Client: My target is a hemerythrin-like domain-containing protein from Pseudoteredinibacter: MHPVYRQLCSDHRHIQRLLRCMRTIVNPLGDEGISPERLDLLLDIVEYIKTYPEYWHHPIEDQVFSLLLLKRVPESDLLREIICDHGRMEKQTLELEQILRSIAQGCVVPMKNLRTQAELYIHNQADHVEKENKWVYPLMEQHLNNSDWDWIAEKLPAIDDPLFGQQRREDYETLYGNIVAGEEDLLRIGSH

The starting design is a 64-residue minibinder: MRFELPNGFDLSDISDEELRRILDVLFDNNLLLDFVEFLDRSGIKDFREAFEEFMEEERRERRR

Predicted starting complex, target first:
């Protein structure tokens, strides 16, 4: 397994962990509002998504998927749809960020509106990753050889995921702690 | 290190070095998808000719 392909697969697993954490924050939102701590976690999640998934992961995928299209692999319509999804998802991230920052600045936002928008956001992010894993990543493995991946790797500077990588940013320590704590809670509940 | 493309392109006049250079240009400028769409609409089978026509079109559009 080429290191670039391994990194892309690992990024998907990390995104899925992040979305599970995000879901646990969003699901209980009700009429009593959102605590400052939970709001900060959601802002950290959105900032992280802009910083690594949208900055590194999506642009890499767009080029790899375009290379697959040049190689005339099957499922060309799906590949084009997935590439278009990245632009739409990035717009959705900005829209959610605007809602969250409005709340942080003291604007009154109905919690039903925040919960609905965040639930849709989580669904769209998860659905996108699942479609790629099921239908696109197998095509990458089948149709890209080591020379293709080496060429892609030469184009990409080394990056470290600021949340899940080797040198986590201090800004993300609270978010990371919440992700891990939530996973440990699920293991305790499941073992009962 | 060999870069492979599918059947249907005329690559007889292109060295591996030139093919790599063309792909570098397309990648570095985020033009791979646009080039694929150009290939679909133009029907040109000569890869160098397709790239040259595409890049001429792209340069003209950037001057607008």
């Amino acid at each position: 397994m080429h290191p670039v392909y391994r990194q892309l697969c690992s990024d998907h697993r990390h995104i899925q962990r992040l979305l599970r954490c995000m879901r646990t924050i969003v699901n209980p939102l009700g009429d009593e509002g959102i605590s400052p701590e939970r709001l900060d976690l959601l802002l950290d999640i959105v900032e992280y998504i802009k910083t690594y998934p949208e900055y590194w992961h999506h642009p890499i995928e767009d080029q790899v998927f375009s290379l697959l299209l040049l190689k005339r692999v099957p499922e060309s319509d799906l590949l084009r749809e997935i590439i278009c999804d990245h632009g739409r998802m990035e717009k959705q991230t900005l829209e959610l960020e605007q809602i969250l920052r409005s709340i942080a600045q003291g604007c009154v936002v109905p919690m039903k509106n925040l919960r609905t928008q965040a639930e849709l956001y989580i669904h769209n992010q998860a659905d996108h990753v699942e479609k790629e894993n099921k239908w696109v990543y197998p095509l990458m493995e089948q149709h890209l050889n080591n020379s293709d991946w080496d060429w892609i790797a030469e184009k990409l500077p080394a990056i470290d995921d600021p949340l899940f990588g080797q040198q986590r940013r201090e800004d993300y320590e609270t978010l990371y702690g919440n992700i891990v704590a939530g996973e440990e809670d699920l293991l305790r509940i499941g073992s009962h | 290190m060999r870069f492979e493309l599918p059947n249907g392109f005329d690559l007889s006049d292109i060295s591996d070095e030139e093919l790599r250079r063309i792909l570098d240009v397309l990648f570095d400028n985020n033009l791979l998808l646009d080039f694929v769409e150009f290939l679909d609409r133009s029907g040109i089978k000569d890869f160098r000719e397709a790239f040259e026509e595409f890049m001429e079109e792209e340069r003209r559009e950037r001057r607008r």

Where does it sit?

Consultant: Its N-terminal loop and first two helices lie against a mostly helical site. There the target presents hydrophobic L69, L70, I83 and W151, polar Q63, and charged K71, R72, R80, E154 and K155. Structures and outcomes alike are computed, so each verdict reflects a predicted interface rather than a laboratory measurement.

Client: The first candidate is R20→L, in the binder's first helix. R20 rests against the target's W151 and forms a salt bridge with E154. What happens?

Consultant: The prediction is essentially unchanged, so the start remains the working design. Leucine loses the salt bridge and only grazes W151, which suggests that the arginine's contacts contribute little.

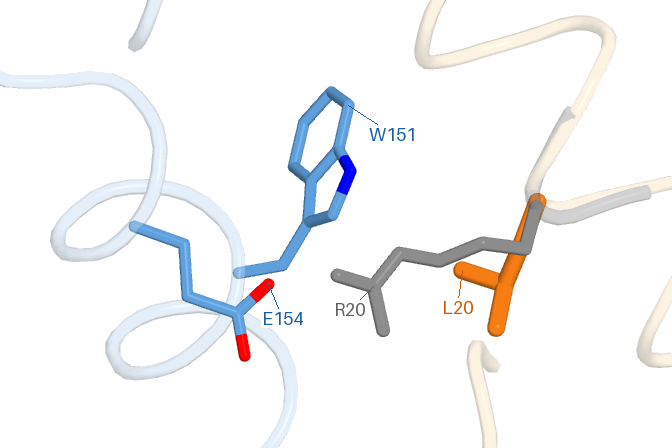
R20→L is shown with the old side chain in gray, the new one in orange, and target residues W151 and E154 in blue. Only one of the repeated predictions is pictured each time, with dashes for its possible hydrogen bonds; the text goes by what most predictions agree on, which may be fewer bonds.

Client: What about G8→V, in the binder's opening loop? The glycine has no lasting contact with the target.

Consultant: It comes out ahead in the prediction and becomes the working design. Valine only brushes the target's R72, but the binder's neighboring F9 now lies against target L70. A branched residue restricts the backbone more than glycine does, so it may help hold F9 in place.

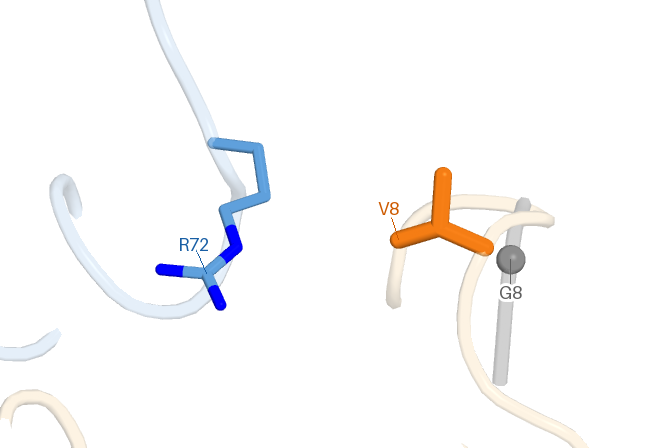
G8→V is shown with target residue R72.

Client: And L23→M, in the first helix, where leucine touches the target's W151?

Consultant: This candidate is predicted to bind more tightly, and the replacement is kept. Methionine retains W151 and also reaches the target's L70, while binder F27 gains a backbone hydrogen bond to target Q63. The longer, flexible side chain probably suits the space between the two hydrophobic residues.

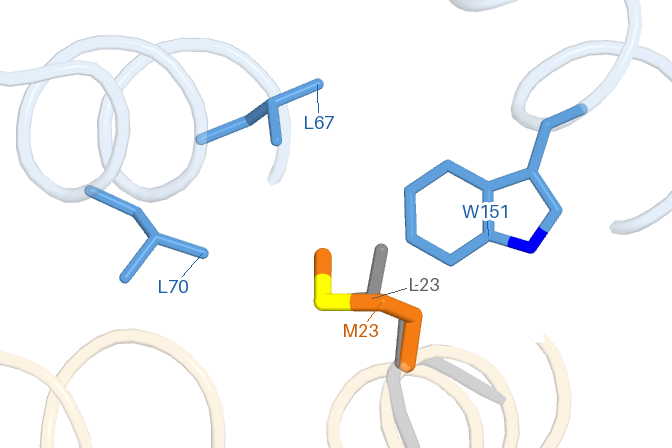
L23→M is shown with target residues L67, L70 and W151.

Client: In the binder's second helix, V36 sits against the target's L69 and L70. How does V36→G fare?

Consultant: It falls far behind in the prediction, so valine stays. Glycine holds neither leucine, and binder F27 loses its hydrogen bond to target Q63, though it picks up L156. Removing the side chain likely leaves a hydrophobic gap, and glycine may also loosen the helix.

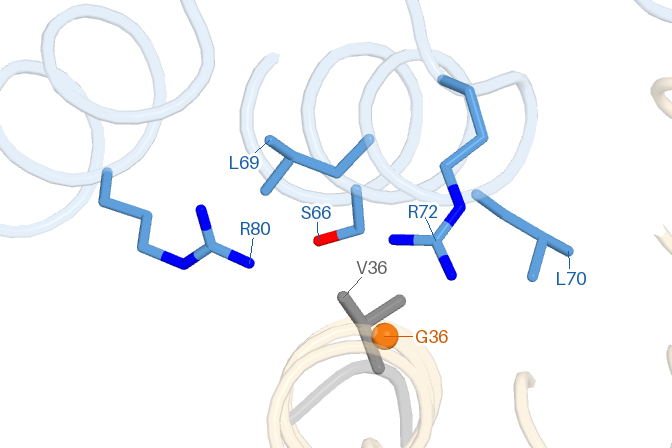
V36→G is shown with target residues S66, L69, L70, R72 and R80.

Client: Back in the loop, what does F9→R do? The phenylalanine leans on the target's L70.

Consultant: The result is expected to be a much weaker binder and is set aside. Arginine finds no stable partner, binder P6 loses target R72, and binder F27 loses its hydrogen bond to Q63. A charged group is probably a poor cover for L70, particularly beside the target's positive K71 and R72.

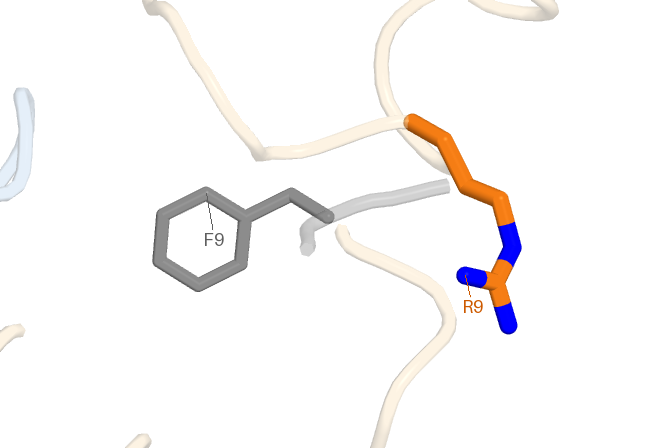
F9→R is shown with the old binder laid onto the new pose.

Client: Binder E4, in the same loop, makes a backbone hydrogen bond to the target's K71. What about E4→G?

Consultant: Tighter binding is predicted, making this the working design. Glycine itself hardly meets K71, but binder F3 takes over the backbone hydrogen bond, and binder M1 gains contact with target D148. The added flexibility may let the end of the chain settle more comfortably.

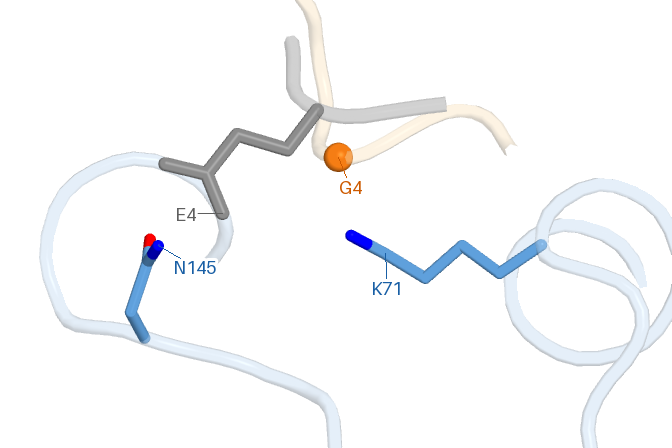
E4→G is shown with target residues K71 and N145.

Client: How about L33→F, in the second helix? Leucine contacts the target's I83.

Consultant: The two come out about level in the prediction, and the working design keeps leucine. The ring reaches the target's L69 as well as I83, and binder F27 adds target I152. The contacts don't explain why this extra packing brings no gain.

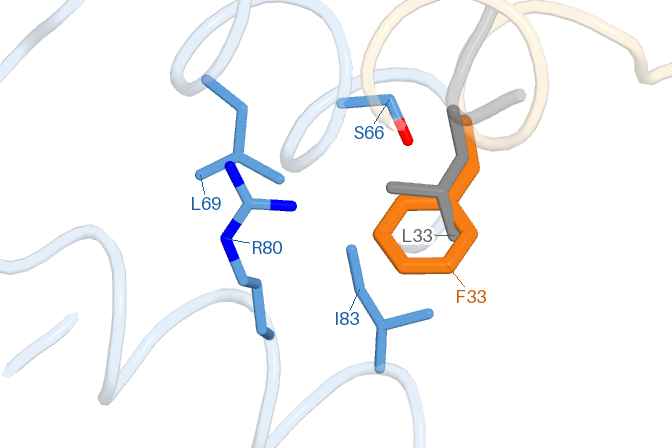
L33→F is shown with target residues S66, L69, R80 and I83.

Client: D28, in the binder's first helix, lies against the target's K155 and pairs with its charge. What follows from D28→L?

Consultant: Predicted binding hardly moves, so aspartate stays. Leucine still touches K155 without the salt bridge, and binder R20 now sits near that like-charged lysine. The charge pair at position 28 appears dispensable.

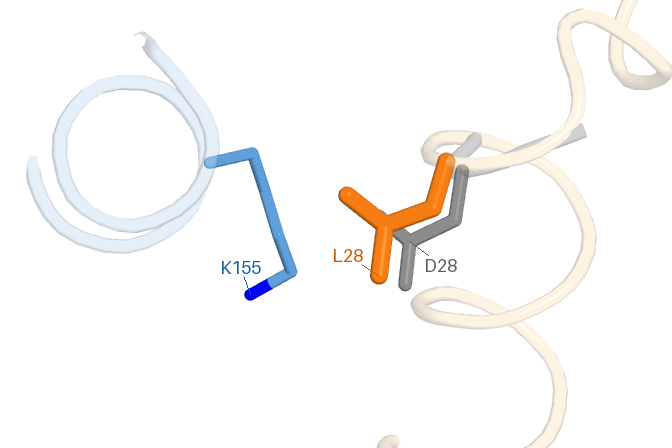
D28→L is shown with target residue K155.

Client: One turn away, binder D24 also touches and forms a salt bridge with K155, and it hydrogen-bonds to the target's W151. And D24→E?

Consultant: That candidate is predicted to bind more weakly and is dropped. Glutamate keeps the salt bridge and touches both residues, but the hydrogen bond to W151 disappears, as does binder D28's packing against K155. The extra methylene probably carries the carboxylate out of position for the tryptophan's ring NH.

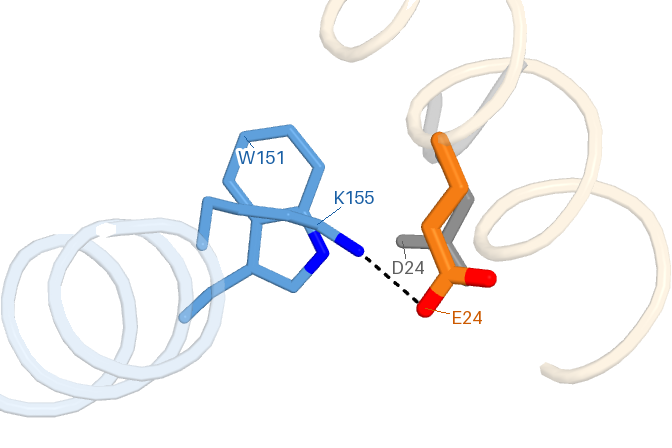
D24→E is shown with target residues W151 and K155.

Client: What about E37→K, in the second helix? In the working design, the glutamate only skims the target's R80.

Consultant: There is no real difference in the prediction, and glutamate remains. Lysine makes no persistent contact. Presumably it can turn away from R80, so reversing the charge costs little.

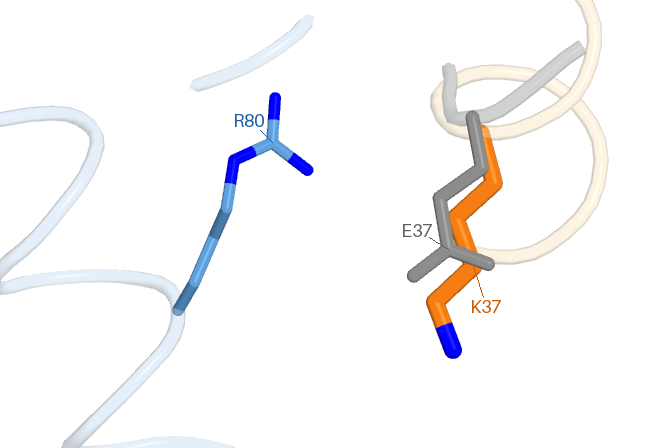
E37→K is shown with target residue R80.

Client: The next candidate combines F27→W in the first helix with L33→F and L39→T in the second. F27 touches the target's Q63, W151 and K155, with a backbone hydrogen bond to Q63. L33 meets target I83, and L39 grazes target L70 and R72. How does it do?

Consultant: It is expected to be a stronger binder, and all three replacements enter the working design. W27 keeps the old contacts and adds target I152, F33 adds target L69, and T39 hydrogen-bonds to target R72. The larger ring at 27 may fill its space better, and threonine offers arginine a polar partner. L33→F made little difference alone, but the gain cannot be assigned to any single replacement.

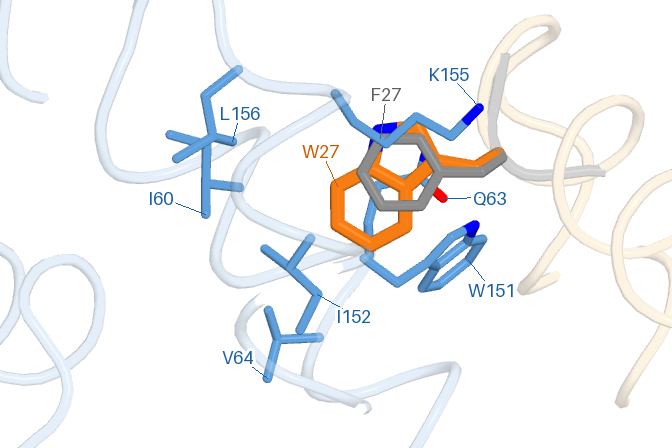
F27→W is shown with target residues I60, Q63, V64, W151, I152, K155 and L156.

Client: Binder W27 now lies among the target's Q63, W151, I152 and K155. What happens with W27→D?

Consultant: Far weaker binding is predicted, so tryptophan stays. Aspartate hydrogen-bonds to Q63 and still touches W151 and K155, but loses I152. The binder also loses N30's hydrogen bond to target Q63, L32's contact with L67, and D40's salt bridge with R72. A small, charged side chain in this largely hydrophobic spot likely unsettles the wider interface.

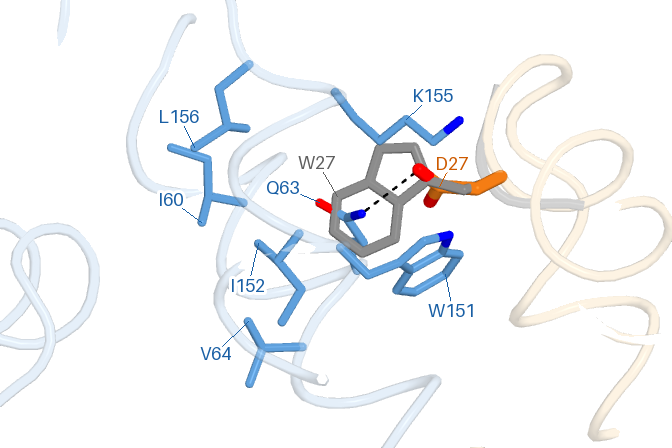
W27→D is shown with target residues including Q63, W151, I152 and K155.

Client: And D28→K? The binder's aspartate still rests on target K155 and makes its salt bridge.

Consultant: It comes out roughly even in the prediction, leaving the working design as it is. Lysine has no steady partner, while binder L32 and F33 gain contacts with target Q63 and R80, respectively. Together with the leucine result, this suggests a tolerant position.

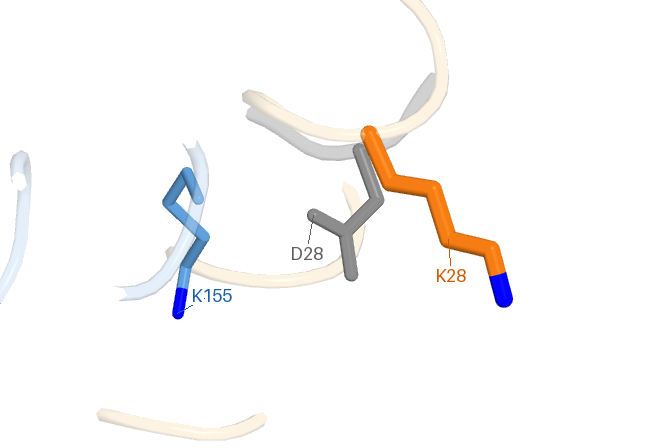
D28→K is shown with target residue K155.

Client: What does V36→A do, where the binder's valine covers target L69 and L70?

Consultant: Binding is expected to be about as strong, and valine is retained. Alanine still touches both leucines, although binder L32 loses target S66 and L67, and binder D40 loses its salt bridge with R72. Unlike glycine, alanine has a methyl group and favors helices, which may be all this position needs.

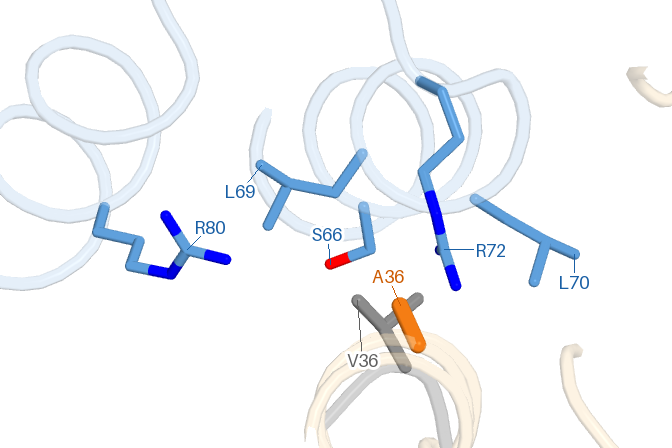
V36→A is shown with target residues S66, L69, L70, R72 and R80.

Client: In the binder's loop, P6 lies against the target's K71 and R72. What about P6→N?

Consultant: The prediction puts it neither ahead nor behind, so proline stays. Asparagine makes no lasting contact, and binder F9 and F47 lose target R72 and L70, respectively. However, binder L5 now meets K71, and V8 meets both K71 and R72, so the loop may compensate by rearranging.

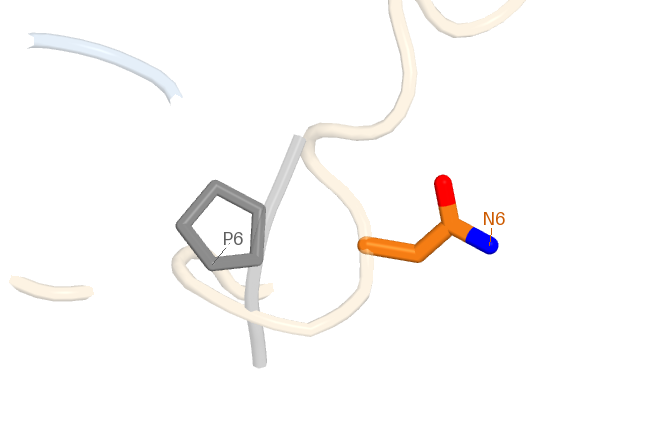
P6→N is shown with the old binder laid onto the new pose.

Client: And R20→E, in the first helix? The arginine still touches target W151 and pairs with E154.

Consultant: Predicted binding is much the same, and arginine is kept. Glutamate holds neither contact. Since leucine is tolerated too, this position probably carries little of the interface.

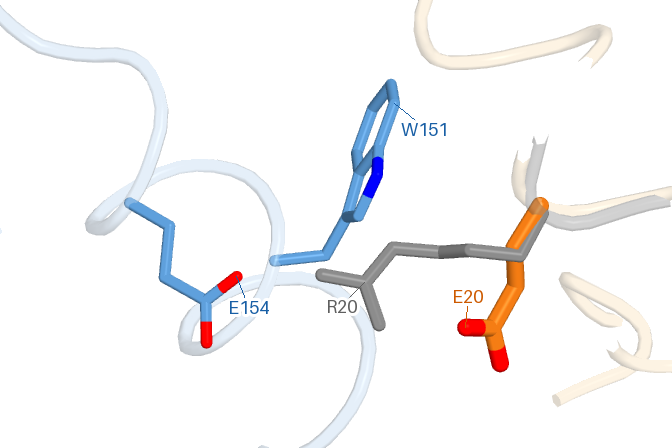
R20→E is shown with target residues W151 and E154.

Client: Which design is best overall?

Consultant: The working design carrying E4→G, G8→V, L23→M, F27→W, L33→F and L39→T. It comes out far ahead of the start in the prediction, and its interface is modelled with confidence. Its sequence is: MRFGLPNVFDLSDISDEELRRIMDVLWDNNLLFDFVEFTDRSGIKDFREAFEEFMEEERRERRR

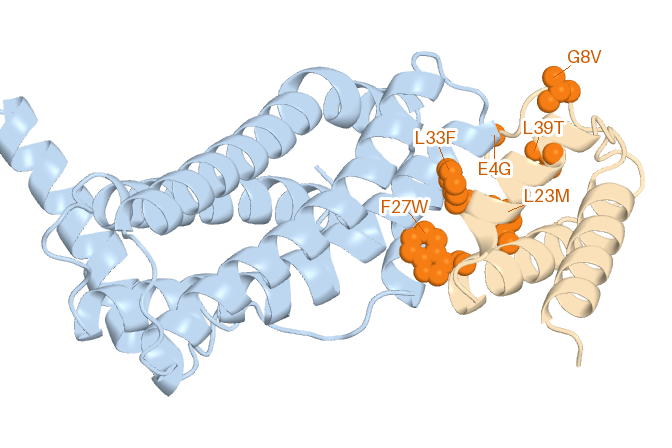
The whole final complex is shown with the target in pale blue, the binder in pale orange, and side chains that differ from the start as orange spheres.

Client: So what does this target want from a binder?

Consultant: The predictions favor hydrophobic cover for the target's L69, L70 and W151. On the binder, that means phenylalanine at 9, methionine at 23 to span L70 and W151, a large aromatic ring at 27, and a small nonpolar side chain at 36, either valine or alanine. Glycine at 4 and valine at 8 are also favored, apparently because they help their loop neighbors reach the target. F33 and T39 belong to the best design, though neither has a demonstrated benefit of its own.

Among the binder's charged positions, the clearest preference is for aspartate at 24, which engages both target W151 and K155. Positions 20, 28 and 37 tolerate even a reversal of charge, so a modelled salt bridge need not be an important one. The predictions argue against trading the rings at 9 or 27 for charged side chains, putting glycine at 36, or lengthening the aspartate at 24.